Editing an antibody against a DUF6894 protein

A phenylalanine near the end of a helix marks this site on a DUF6894 domain-containing protein from Methylobacterium durans, with charged residues and loops around it. The binder is an antibody Fv. All structures and binding outcomes here are computed rather than measured.

The target, possibly one domain of the protein: MKTPRYFIDLHDGSGLLRDDEGFELPDEEAARGKLTSILGRVAREFLPDTDQQVFTAAVRDQTGKVILRARLSLEVERTN

The starting binder: VH: EVKLQESGPSLVKPSQTLSLTCSVTGDSITRRPWSWIRQFPGNRLEYMGFVSSRGRTKYNPSLKSRISITRDTSKNQYYLDLNSVTTEDTAVYYCANQFLDYWGQGTTVTVSS VL: DIELTQSPATLSVTPGNSVSISCRASQSDDLSGPYNAMFWYQQKSHESPRLLIKYTRTLESGIPSRFSGSGSGTDFTLSINSVETEDLAVYFCQQIRNQIFTFGGGTKLEIK

Predicted complex (target, then binder):
Amino acid sequence: MKTPRYFIDLHDGSGLLRDDEGFELPDEEAARGKLTSILGRVAREFLPDTDQQVFTAAVRDQTGKVILRARLSLEVERTN
Amino acid sequence: EVKLQESGPSLVKPSQTLSLTCSVTGDSITRRPWSWIRQFPGNRLEYMGFVSSRGRTKYNPSLKSRISITRDTSKNQYYLDLNSVTTEDTAVYYCANQFLDYWGQGTTVTVSS
Amino acid sequence: DIELTQSPATLSVTPGNSVSISCRASQSDDLSGPYNAMFWYQQKSHESPRLLIKYTRTLESGIPSRFSGSGSGTDFTLSINSVETEDLAVYFCQQIRNQIFTFGGGTKLEIK
């Protein structure tokens, strides 16, 4: 029995990081958790004192199909 | 093309303040964080801290009582001040961008009587 | 707070052979998932450091494919297949945590 493989691409502000090796994960729910964990980790380290920033990531399955996308964005707006 | 250039004195006496300038061309210092890093004799690298796009700073805890990073947005320059230096602060000082993929050439600062 | 231990401190290799450089982090980055923030730099004599590898295994644009990175948890490796004379340099691993970068002590690669 083989564990499915998922590929997680990331845009972190320095450009696209394409995942050519992938991760062995049991199902799409695990891939979703991995996706959000990566985005959270990146945001914690690279969002110092900014009012606007966007990070995006995508999960591709073994056929190359993008099955999940996530966007994490920060927008700070002065009111008035 | 982003370019960074360090400048400042090459010799500083113990107990004085080391002051350096980084001049940035090809990018605005108000768009992203900018960093200072130093390299000691024997190759060890130490990240010193950054100034953010909004002018806020964060410093390596090992230096936080002695370090100050400031900037002049009209000159597109940012600065390093390191107080109360000792001979152990002798190093090559680099400025660098947010992701540390662009570095200056480095400037050697010697702390000696 | 993170310490990075590189080994070996010095490595001598004949051109055409392959080498590996180890970097061990004092703490695992397990809560951030598998995209460990391990980066690798090359510094040739009289030059500034040059970024080689981002996020453990992603080659920076323009870096030859003979360079590769691997690892997870606390143990990471930079590999150079078929070393060339231009690869003479000091190599550093680097990690970011709490917005502060930490560098390993460096590994000097000598070509014989």
């Amino acid at each position: 029995m083989k564990t499915p493989r998922y590929f997680i691409d990331l845009h972190d502000g320095s450009g696209l990081l394409r995942d050519d090796e992938g991760f062995e994960l049991p199902d799409e729910e695990a891939a979703r958790g991995k996706l959000t964990s990566i985005l959270g980790r990146v945001a914690r380290e690279f969002l110092p004192d900014t009012d606007q920033q966007v990070f995006t990531a995508a999960v591709r399955d073994q056929t190359g199909k993008v099955i999940l996308r996530a966007r994490l964005s920060l927008e700070v707006e002065r009111t008035n | 093309e982003v370019k960074l250039q360090e400048s400042g004195p090459s010799l500083v006496k113990p107990s004085q303040t080391l002051s350096l300038t980084c001049s940035v061309t090809g990018d605005s210092i108000t768009r992203r964080p900018w960093s200072w890093i130093r390299q000691f004799p024997g190759n060890r690298l130490e990240y010193m801290g950054f100034v953010s796009s909004r002018g806020r700073t964060k410093y390596n805890p090992s230096l936080k009582s002695r370090i100050s990073i400031t900037r002049d947005t009209s000159k597109n320059q940012y600065y390093l001040d390191l107080n109360s230096v000792t001979t152990e602060d002798t190093a090559v000082y680099y400025c660098a961008n947010q992701f540390l993929d662009y570095w200056g050439q480095g400037t050697t600062v010697t702390v000696s009587s | 707070d993170i310490e990075l231990t590189q080994s070996p401190a010095t490595l001598s290799v004949t051109p055409g052979n392959s080498v590996s450089i180890s970097c061990r982090a004092s703490q695992s980055d397990d809560l951030s998932g598998p995209y460990n923030a391990m980066f690798w730099y090359q510094q040739k004599s009289h030059e500034s450091p040059r970024l080689l590898i981002k996020y453990t295994r992603t080659l920076e644009s323009g870096i030859p494919s003979r360079f590769s990175g691997s690892g997870s948890g606390t143990d990471f490796t930079l590999s150079i297949n078929s070393v060339e004379t231009e690869d003479l340099a000091v190599y550093f691993c680097q990690q970011i945590r709490n917005q502060i970068f930490t560098f390993g002590g460096g590994t000097k690669l000598e070509i014989k």

H: and L: mark the binder's heavy and light chains, each numbered sequentially. Unprefixed residues, such as that phenylalanine, F46, are the target's. Each trial edits the reference, the best design so far.

Trial 1. Would L:Y35H, in CDR-L1, make the binder better?

Result: Probably not; predicted binding looks unchanged. Tyrosine hydrogen-bonds to the backbone of I8 and packs against I8, F23 and I38. The smaller, more polar histidine keeps that bond and the I38 contact, but trades the other packing for D19. The reference stays.

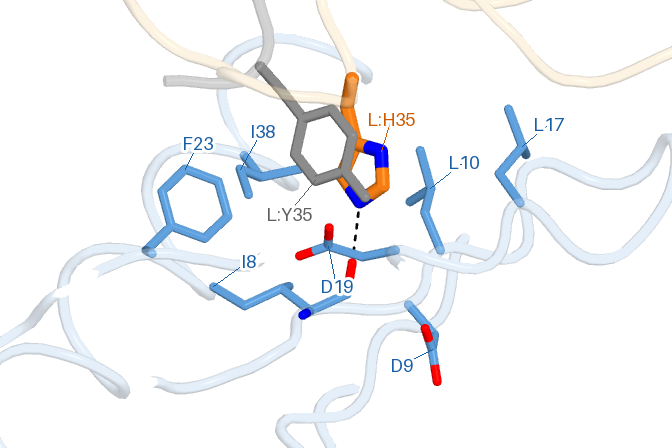
L:Y35H near I8, D19, F23 and I38, with the old side chain gray, the new one orange and target residues blue. These views use one predicted model apiece and draw its polar contacts as dashes; only those that persist from model to model count as bonds in the text.

Trial 2. Could you say whether H:F99R in CDR-H3, with L:T58S in CDR-L2, is favourable for binding?

Result: Yes, the prediction is favourable. H:F99 lies against G13, S14 and F46. Arginine still packs on F46 and adds a salt bridge and a hydrogen bond to D12, the latter through the target's backbone. L:S58 largely gives up threonine's contact with L17. The charge pairing is a plausible cause, though the edits are not separated. Both enter the reference.

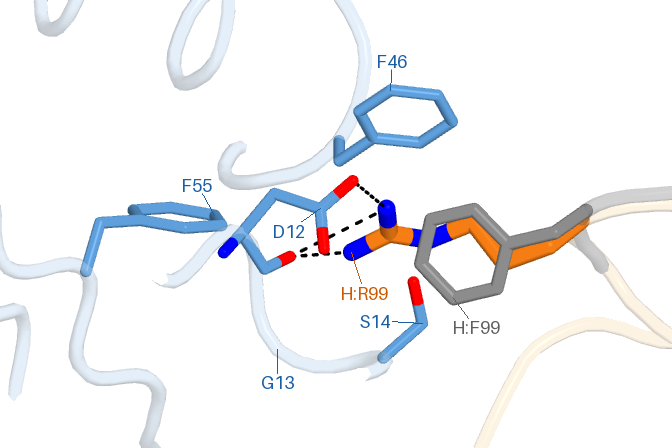
H:F99R with D12, G13, S14 and F46.

Trial 3. True or false: L:A37L, in CDR-L1, weakens predicted binding.

Result: False; it barely shifts. Alanine only grazes R41, whereas the longer leucine packs against it. That extra contact apparently adds little, and the edit is set aside.

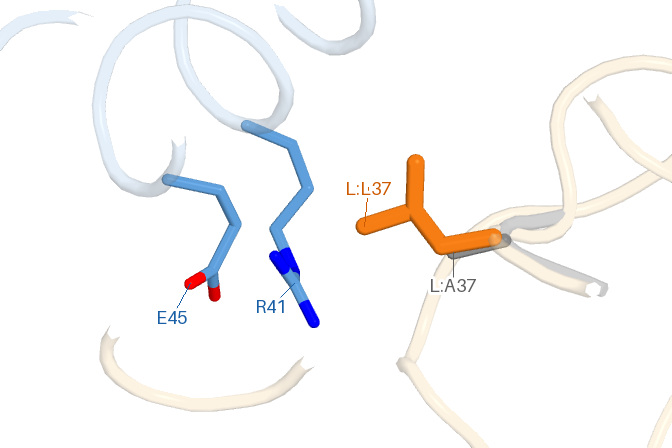
L:A37L with R41 and E45.

Trial 4. Is L:Y35H bad news for the present reference?

Result: Yes, predicted binding suffers. Here tyrosine hydrogen-bonds to the backbones of both I8 and L17 and packs on I8, L10 and I38. Histidine keeps only the bond to I8 and leans on D19 and F23 instead. Losing the aliphatic contacts and the second bond may outweigh the new hydrogen bonds from L:K54 to S14. Tyrosine stays.

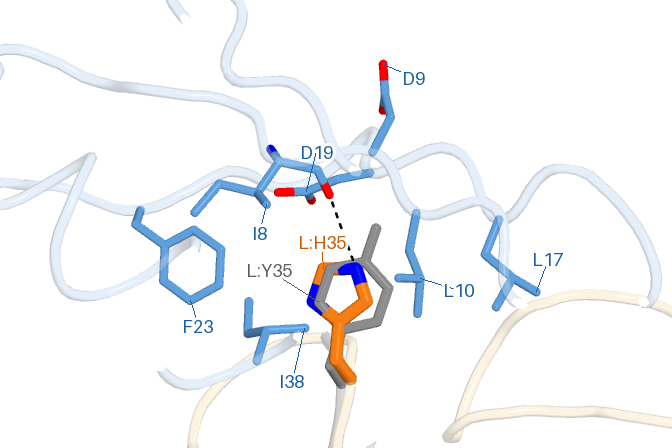
L:Y35H with I8, L10, L17, D19, F23 and I38.

Trial 5. Would H:Q98Y in CDR-H3, together with L:A37L, improve the binder?

Result: Probably, yes, according to the prediction. H:Q98 packs only on F46. Tyrosine covers F46 and P48, both good partners for an aromatic ring, and hydrogen-bonds to the backbone of E45. L:L37 now rests on E45, while L:D29 swaps its salt bridge with R41 for a bond from its own backbone. Since leucine alone is neutral on this same reference, the gain appears to need the tyrosine. Both edits are kept.

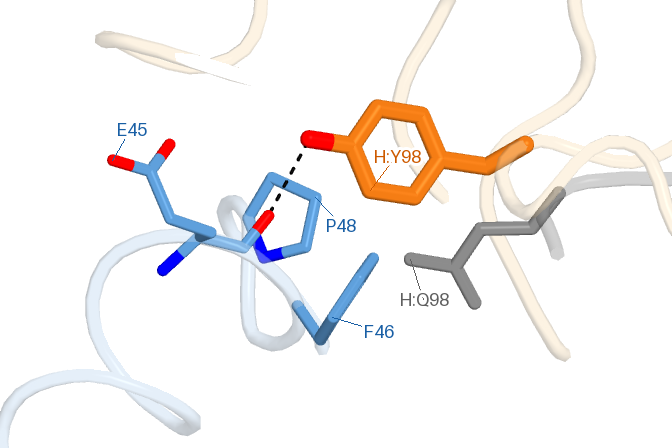
H:Q98Y with E45, F46 and P48.

Trial 6. Is H:P33A, in CDR-H1, a favourable change?

Result: Yes, it is predicted to be. Proline packs on P48 but has no backbone NH to donate. Alanine has one, and it forms a backbone-to-backbone hydrogen bond with D49 while packing against that residue. H:R32 gains a salt bridge to D49 and the H:R31 backbone bonds to T50, although H:S52 and H:S53 lose their bonds to D49. Freeing the backbone probably lets the two loops pair. This becomes the reference.

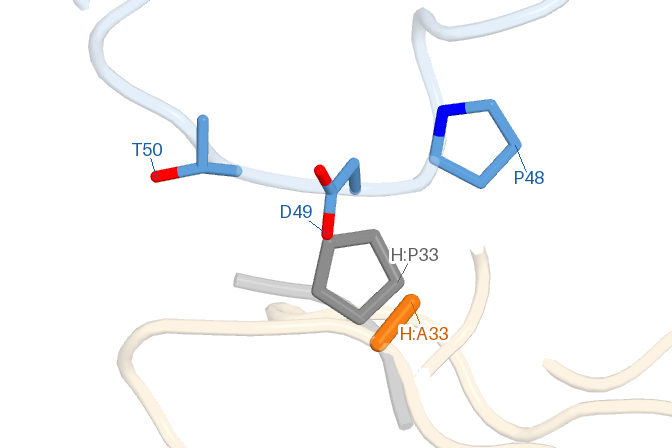
H:P33A with P48, D49 and T50.

Trial 7. True or false: H:R99Y gives a weaker predicted binder.

Result: True. Arginine now bridges two acids, D12 and D49, and bonds to the D12 backbone. Tyrosine packs on F46 and bonds to its backbone, but cannot replace the charge. CDR-H1 also loses its polar links to D49 and T50. Extra light-chain packing on F46 does not compensate, which suggests that this position favours a cation over a ring. Arginine stays.

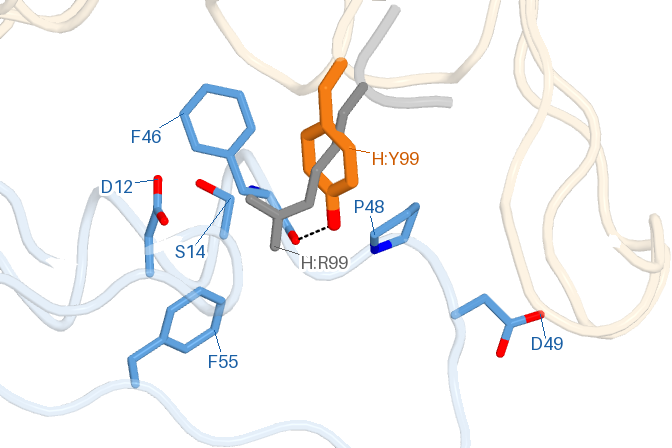
H:R99Y with D12, F46 and D49.

Trial 8. Do L:D29L in CDR-L1 and L:Y55V in CDR-L2 spell trouble for binding?

Result: Yes, the modelled binding drops. L:Y55 spans L10, D12, L17 and V42 and hydrogen-bonds to D12; the short valine reaches only L17. L:L29 loses the backbone bond to R41 and finds no lasting partner, and the bridge from H:R99 to D12 also goes. Removing the tyrosine looks costly, but either edit could contribute. Neither is kept.

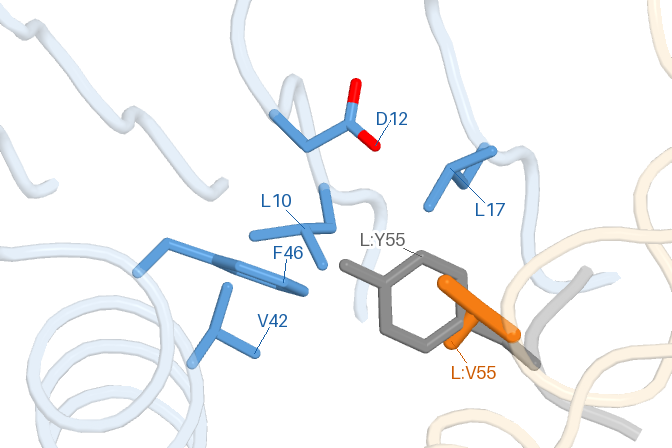
L:Y55V with L10, D12, L17 and V42.

Trial 9. Would H:A33R make the binder better?

Result: Probably not; it is predicted to be worse. Alanine's backbone bond and packing with D49 give way to glancing contacts from E45 through D49. H:R31 and H:R32 lose their links to T50 and D49 too. Although acids lie nearby, arginine seems too bulky for the loops to pair closely. Alanine stays.

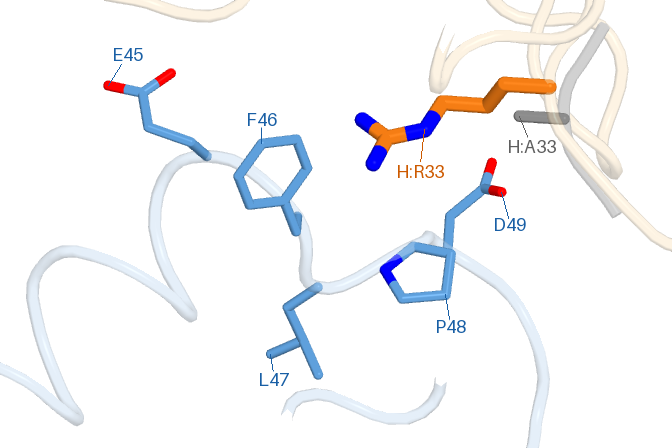
H:A33R with E45, F46, L47, P48 and D49.

Trial 10. Could you say whether H:R31G in CDR-H1, with L:D29E, favours binding?

Result: The prediction is neutral. H:R31 bonds to T50 through its backbone, so glycine can do the same. L:E29 retains the negative charge but only brushes R41, losing the backbone bond. H:S53 meanwhile gains a bond to the P48 backbone. The reference stands.

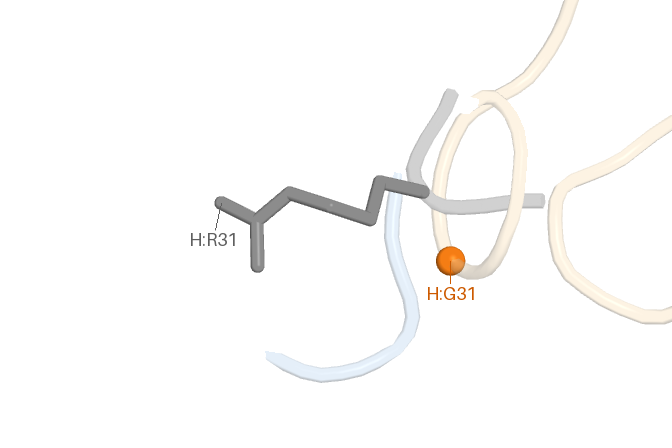
H:R31G, with no target residue close enough to draw.

Trial 11. True or false: H:R31S weakens predicted binding.

Result: False; it hardly moves. Serine preserves the backbone bond to T50, as glycine does, so the side chain here seems to matter little. L:L37 slips off E45 without evident cost. The edit is not adopted.

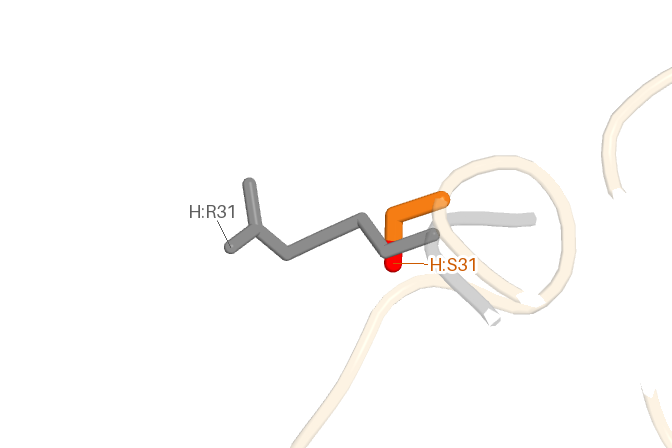
H:R31S, with no target residue near enough to show.

Trial 12. Is L:Y35L, paired with L:R97H in CDR-L3, bad news for binding?

Result: No, the computed effect is neutral. L:L35 keeps only I38, losing tyrosine's bond to the I8 backbone and its packing on I8, L10 and F23. L:H97 skims R41 and E45, removing an arginine that sits close to the like-charged R41. Relief of repulsion might offset lost packing, or both edits may matter little. Neither is carried forward.

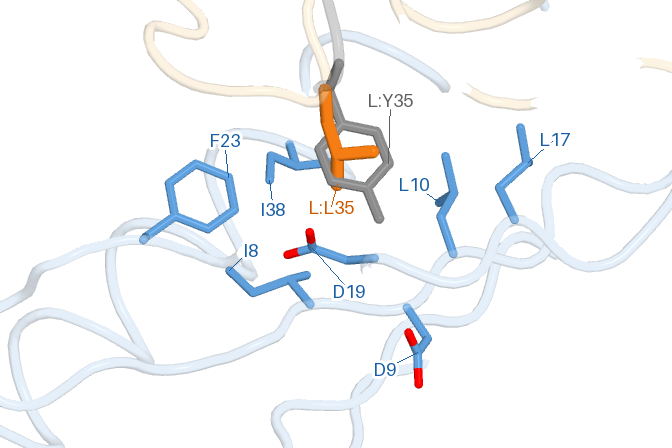
L:Y35L with I8, L10, F23 and I38.

Trial 13. Would L:Y35H improve the reference as it now stands?

Result: Probably, yes; predicted binding rises. Histidine keeps tyrosine's bond to the I8 backbone and its packing on I8, F23 and I38, exchanging only L10 for D19. Elsewhere L:L37 reaches F46 and H:A33 adds a bond to D49, while L:R57 loses its bridge to D19. Histidine preserves more of the packing than in trials 1 and 4, which may explain why the same edit fares differently in these surroundings. It joins the reference.

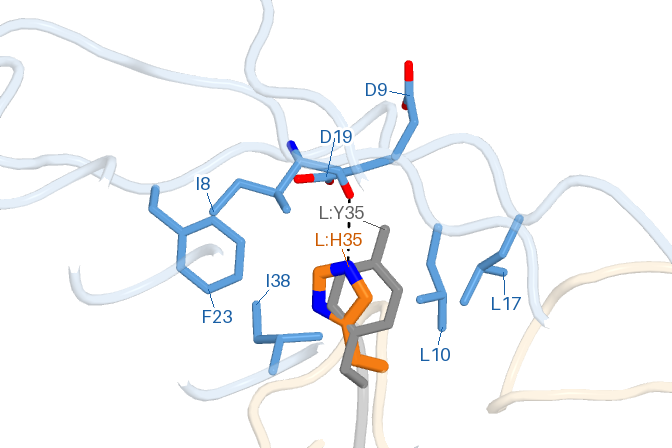
L:Y35H with I8, L10, D19, F23 and I38.

Trial 14. Is L:T56V in CDR-L2, with L:I96P in CDR-L3, a favourable change?

Result: No, it is predicted to be unfavourable. Neither residue at L:56 holds a steady contact, and L:P96 packs on E45 and F46 as isoleucine does, so the local contacts do not explain the decline. Farther off, H:S52 and H:S53 lose their hold on P48, and H:R99 its bridge to D49. Proline may reshape CDR-L3 and shift the fit, but that edit is not isolated. Both are dropped.

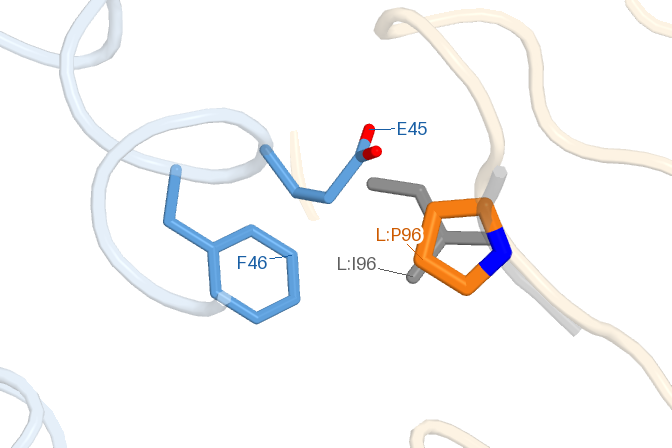
L:I96P with E45 and F46.

Trial 15. True or false: H:R54G in CDR-H2, with L:R57S in CDR-L2, weakens predicted binding.

Result: False; it stays about level. H:R54 forms a salt bridge with D51 and bonds to the L47 backbone, and L:R57 pairs with E21. Neither replacement keeps a stable contact. These charge pairs may be worth little because water competes for them. The reference is unchanged.

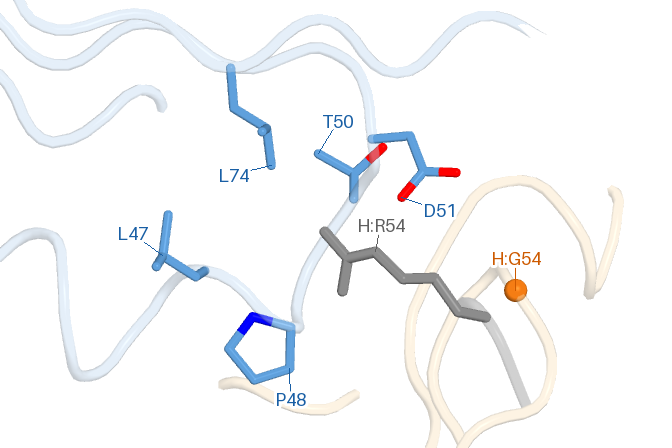
H:R54G with L47, P48, T50 and D51.

Trial 16. Does L:L37Q spell trouble for binding?

Result: Yes, binding is expected to suffer. Leucine packs on E45 and F46, whereas the polar glutamine only grazes these and R41 and V42. L:D29 also loses its bond to R41, and L:Y55 its contact with V42. Leucine adds little in trial 3, but now that it lies against F46, its nonpolar surface seems useful. It stays.

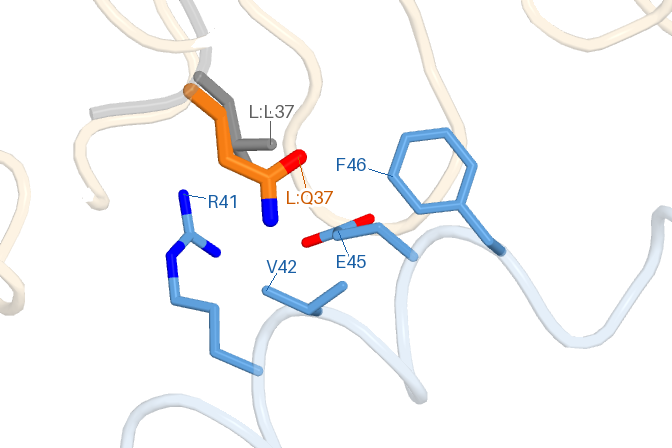
L:L37Q with R41, V42, E45 and F46.

Trial 17. Would H:Y98Q together with L:H35Y make the binder better?

Result: Probably not; the prediction is far worse. H:Q98 loses tyrosine's bond to the E45 backbone and its firm packing on F46, P48 and D49. L:Y35 keeps the I8 bond and trades D19 for L10. CDR-H1 loses its polar links to D49 and T50, while CDR-H2 picks up contacts with D49. The decline agrees with trials 5 and 13, though it cannot be divided between the two reversions. Neither is kept.

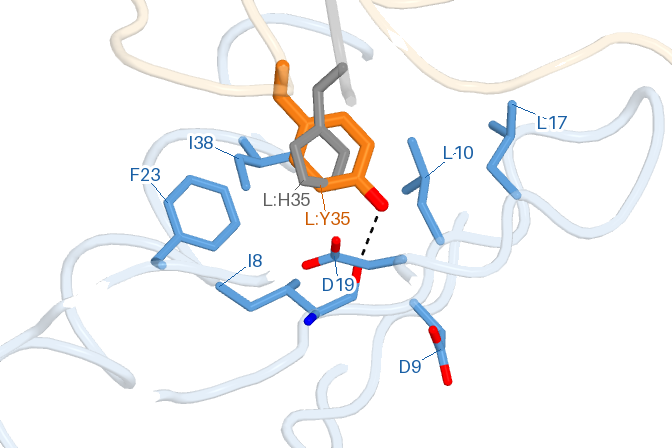
L:H35Y with I8, L10, D19, F23 and I38.

The best design overall comes from trial 13 and carries H:P33A, H:Q98Y, H:F99R, L:Y35H, L:A37L and L:T58S. It is predicted to bind far better than the start, with a confidently modelled interface.

Its sequence: VH: EVKLQESGPSLVKPSQTLSLTCSVTGDSITRRAWSWIRQFPGNRLEYMGFVSSRGRTKYNPSLKSRISITRDTSKNQYYLDLNSVTTEDTAVYYCANYRLDYWGQGTTVTVSS VL: DIELTQSPATLSVTPGNSVSISCRASQSDDLSGPHNLMFWYQQKSHESPRLLIKYTRSLESGIPSRFSGSGSGTDFTLSINSVETEDLAVYFCQQIRNQIFTFGGGTKLEIK

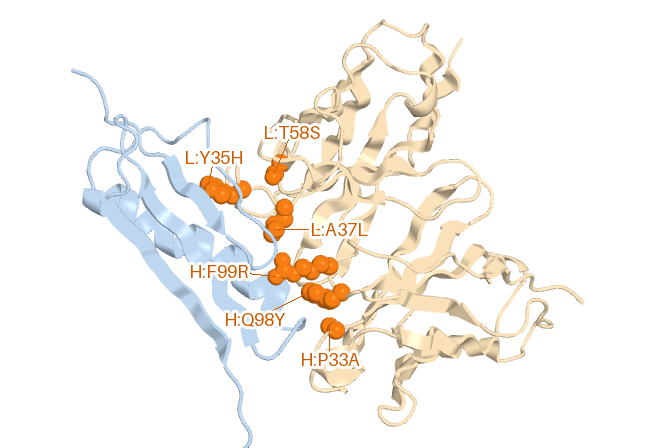
The final complex, with the target pale blue, the binder pale orange and side chains that differ from the start as orange spheres.

The predictions favour a binder that surrounds F46 and pairs with the loop after it. That means an aromatic ring at H:98 against F46 and P48, a nonpolar side chain at L:37, and arginine at H:99 between D12 and D49. H:33 does best small, with a free backbone NH for D49. At L:35, both histidine and tyrosine bond to the I8 backbone, and the preference depends on the surroundings. L:Y55 and L:I96 look worth retaining, though each is replaced only alongside another edit.

The H:31 side chain and the salt bridges from H:54 and L:57 appear dispensable. The predictions argue against proline or a bulky arginine at H:33, an uncharged ring at H:99, and glutamine at L:37 or H:98.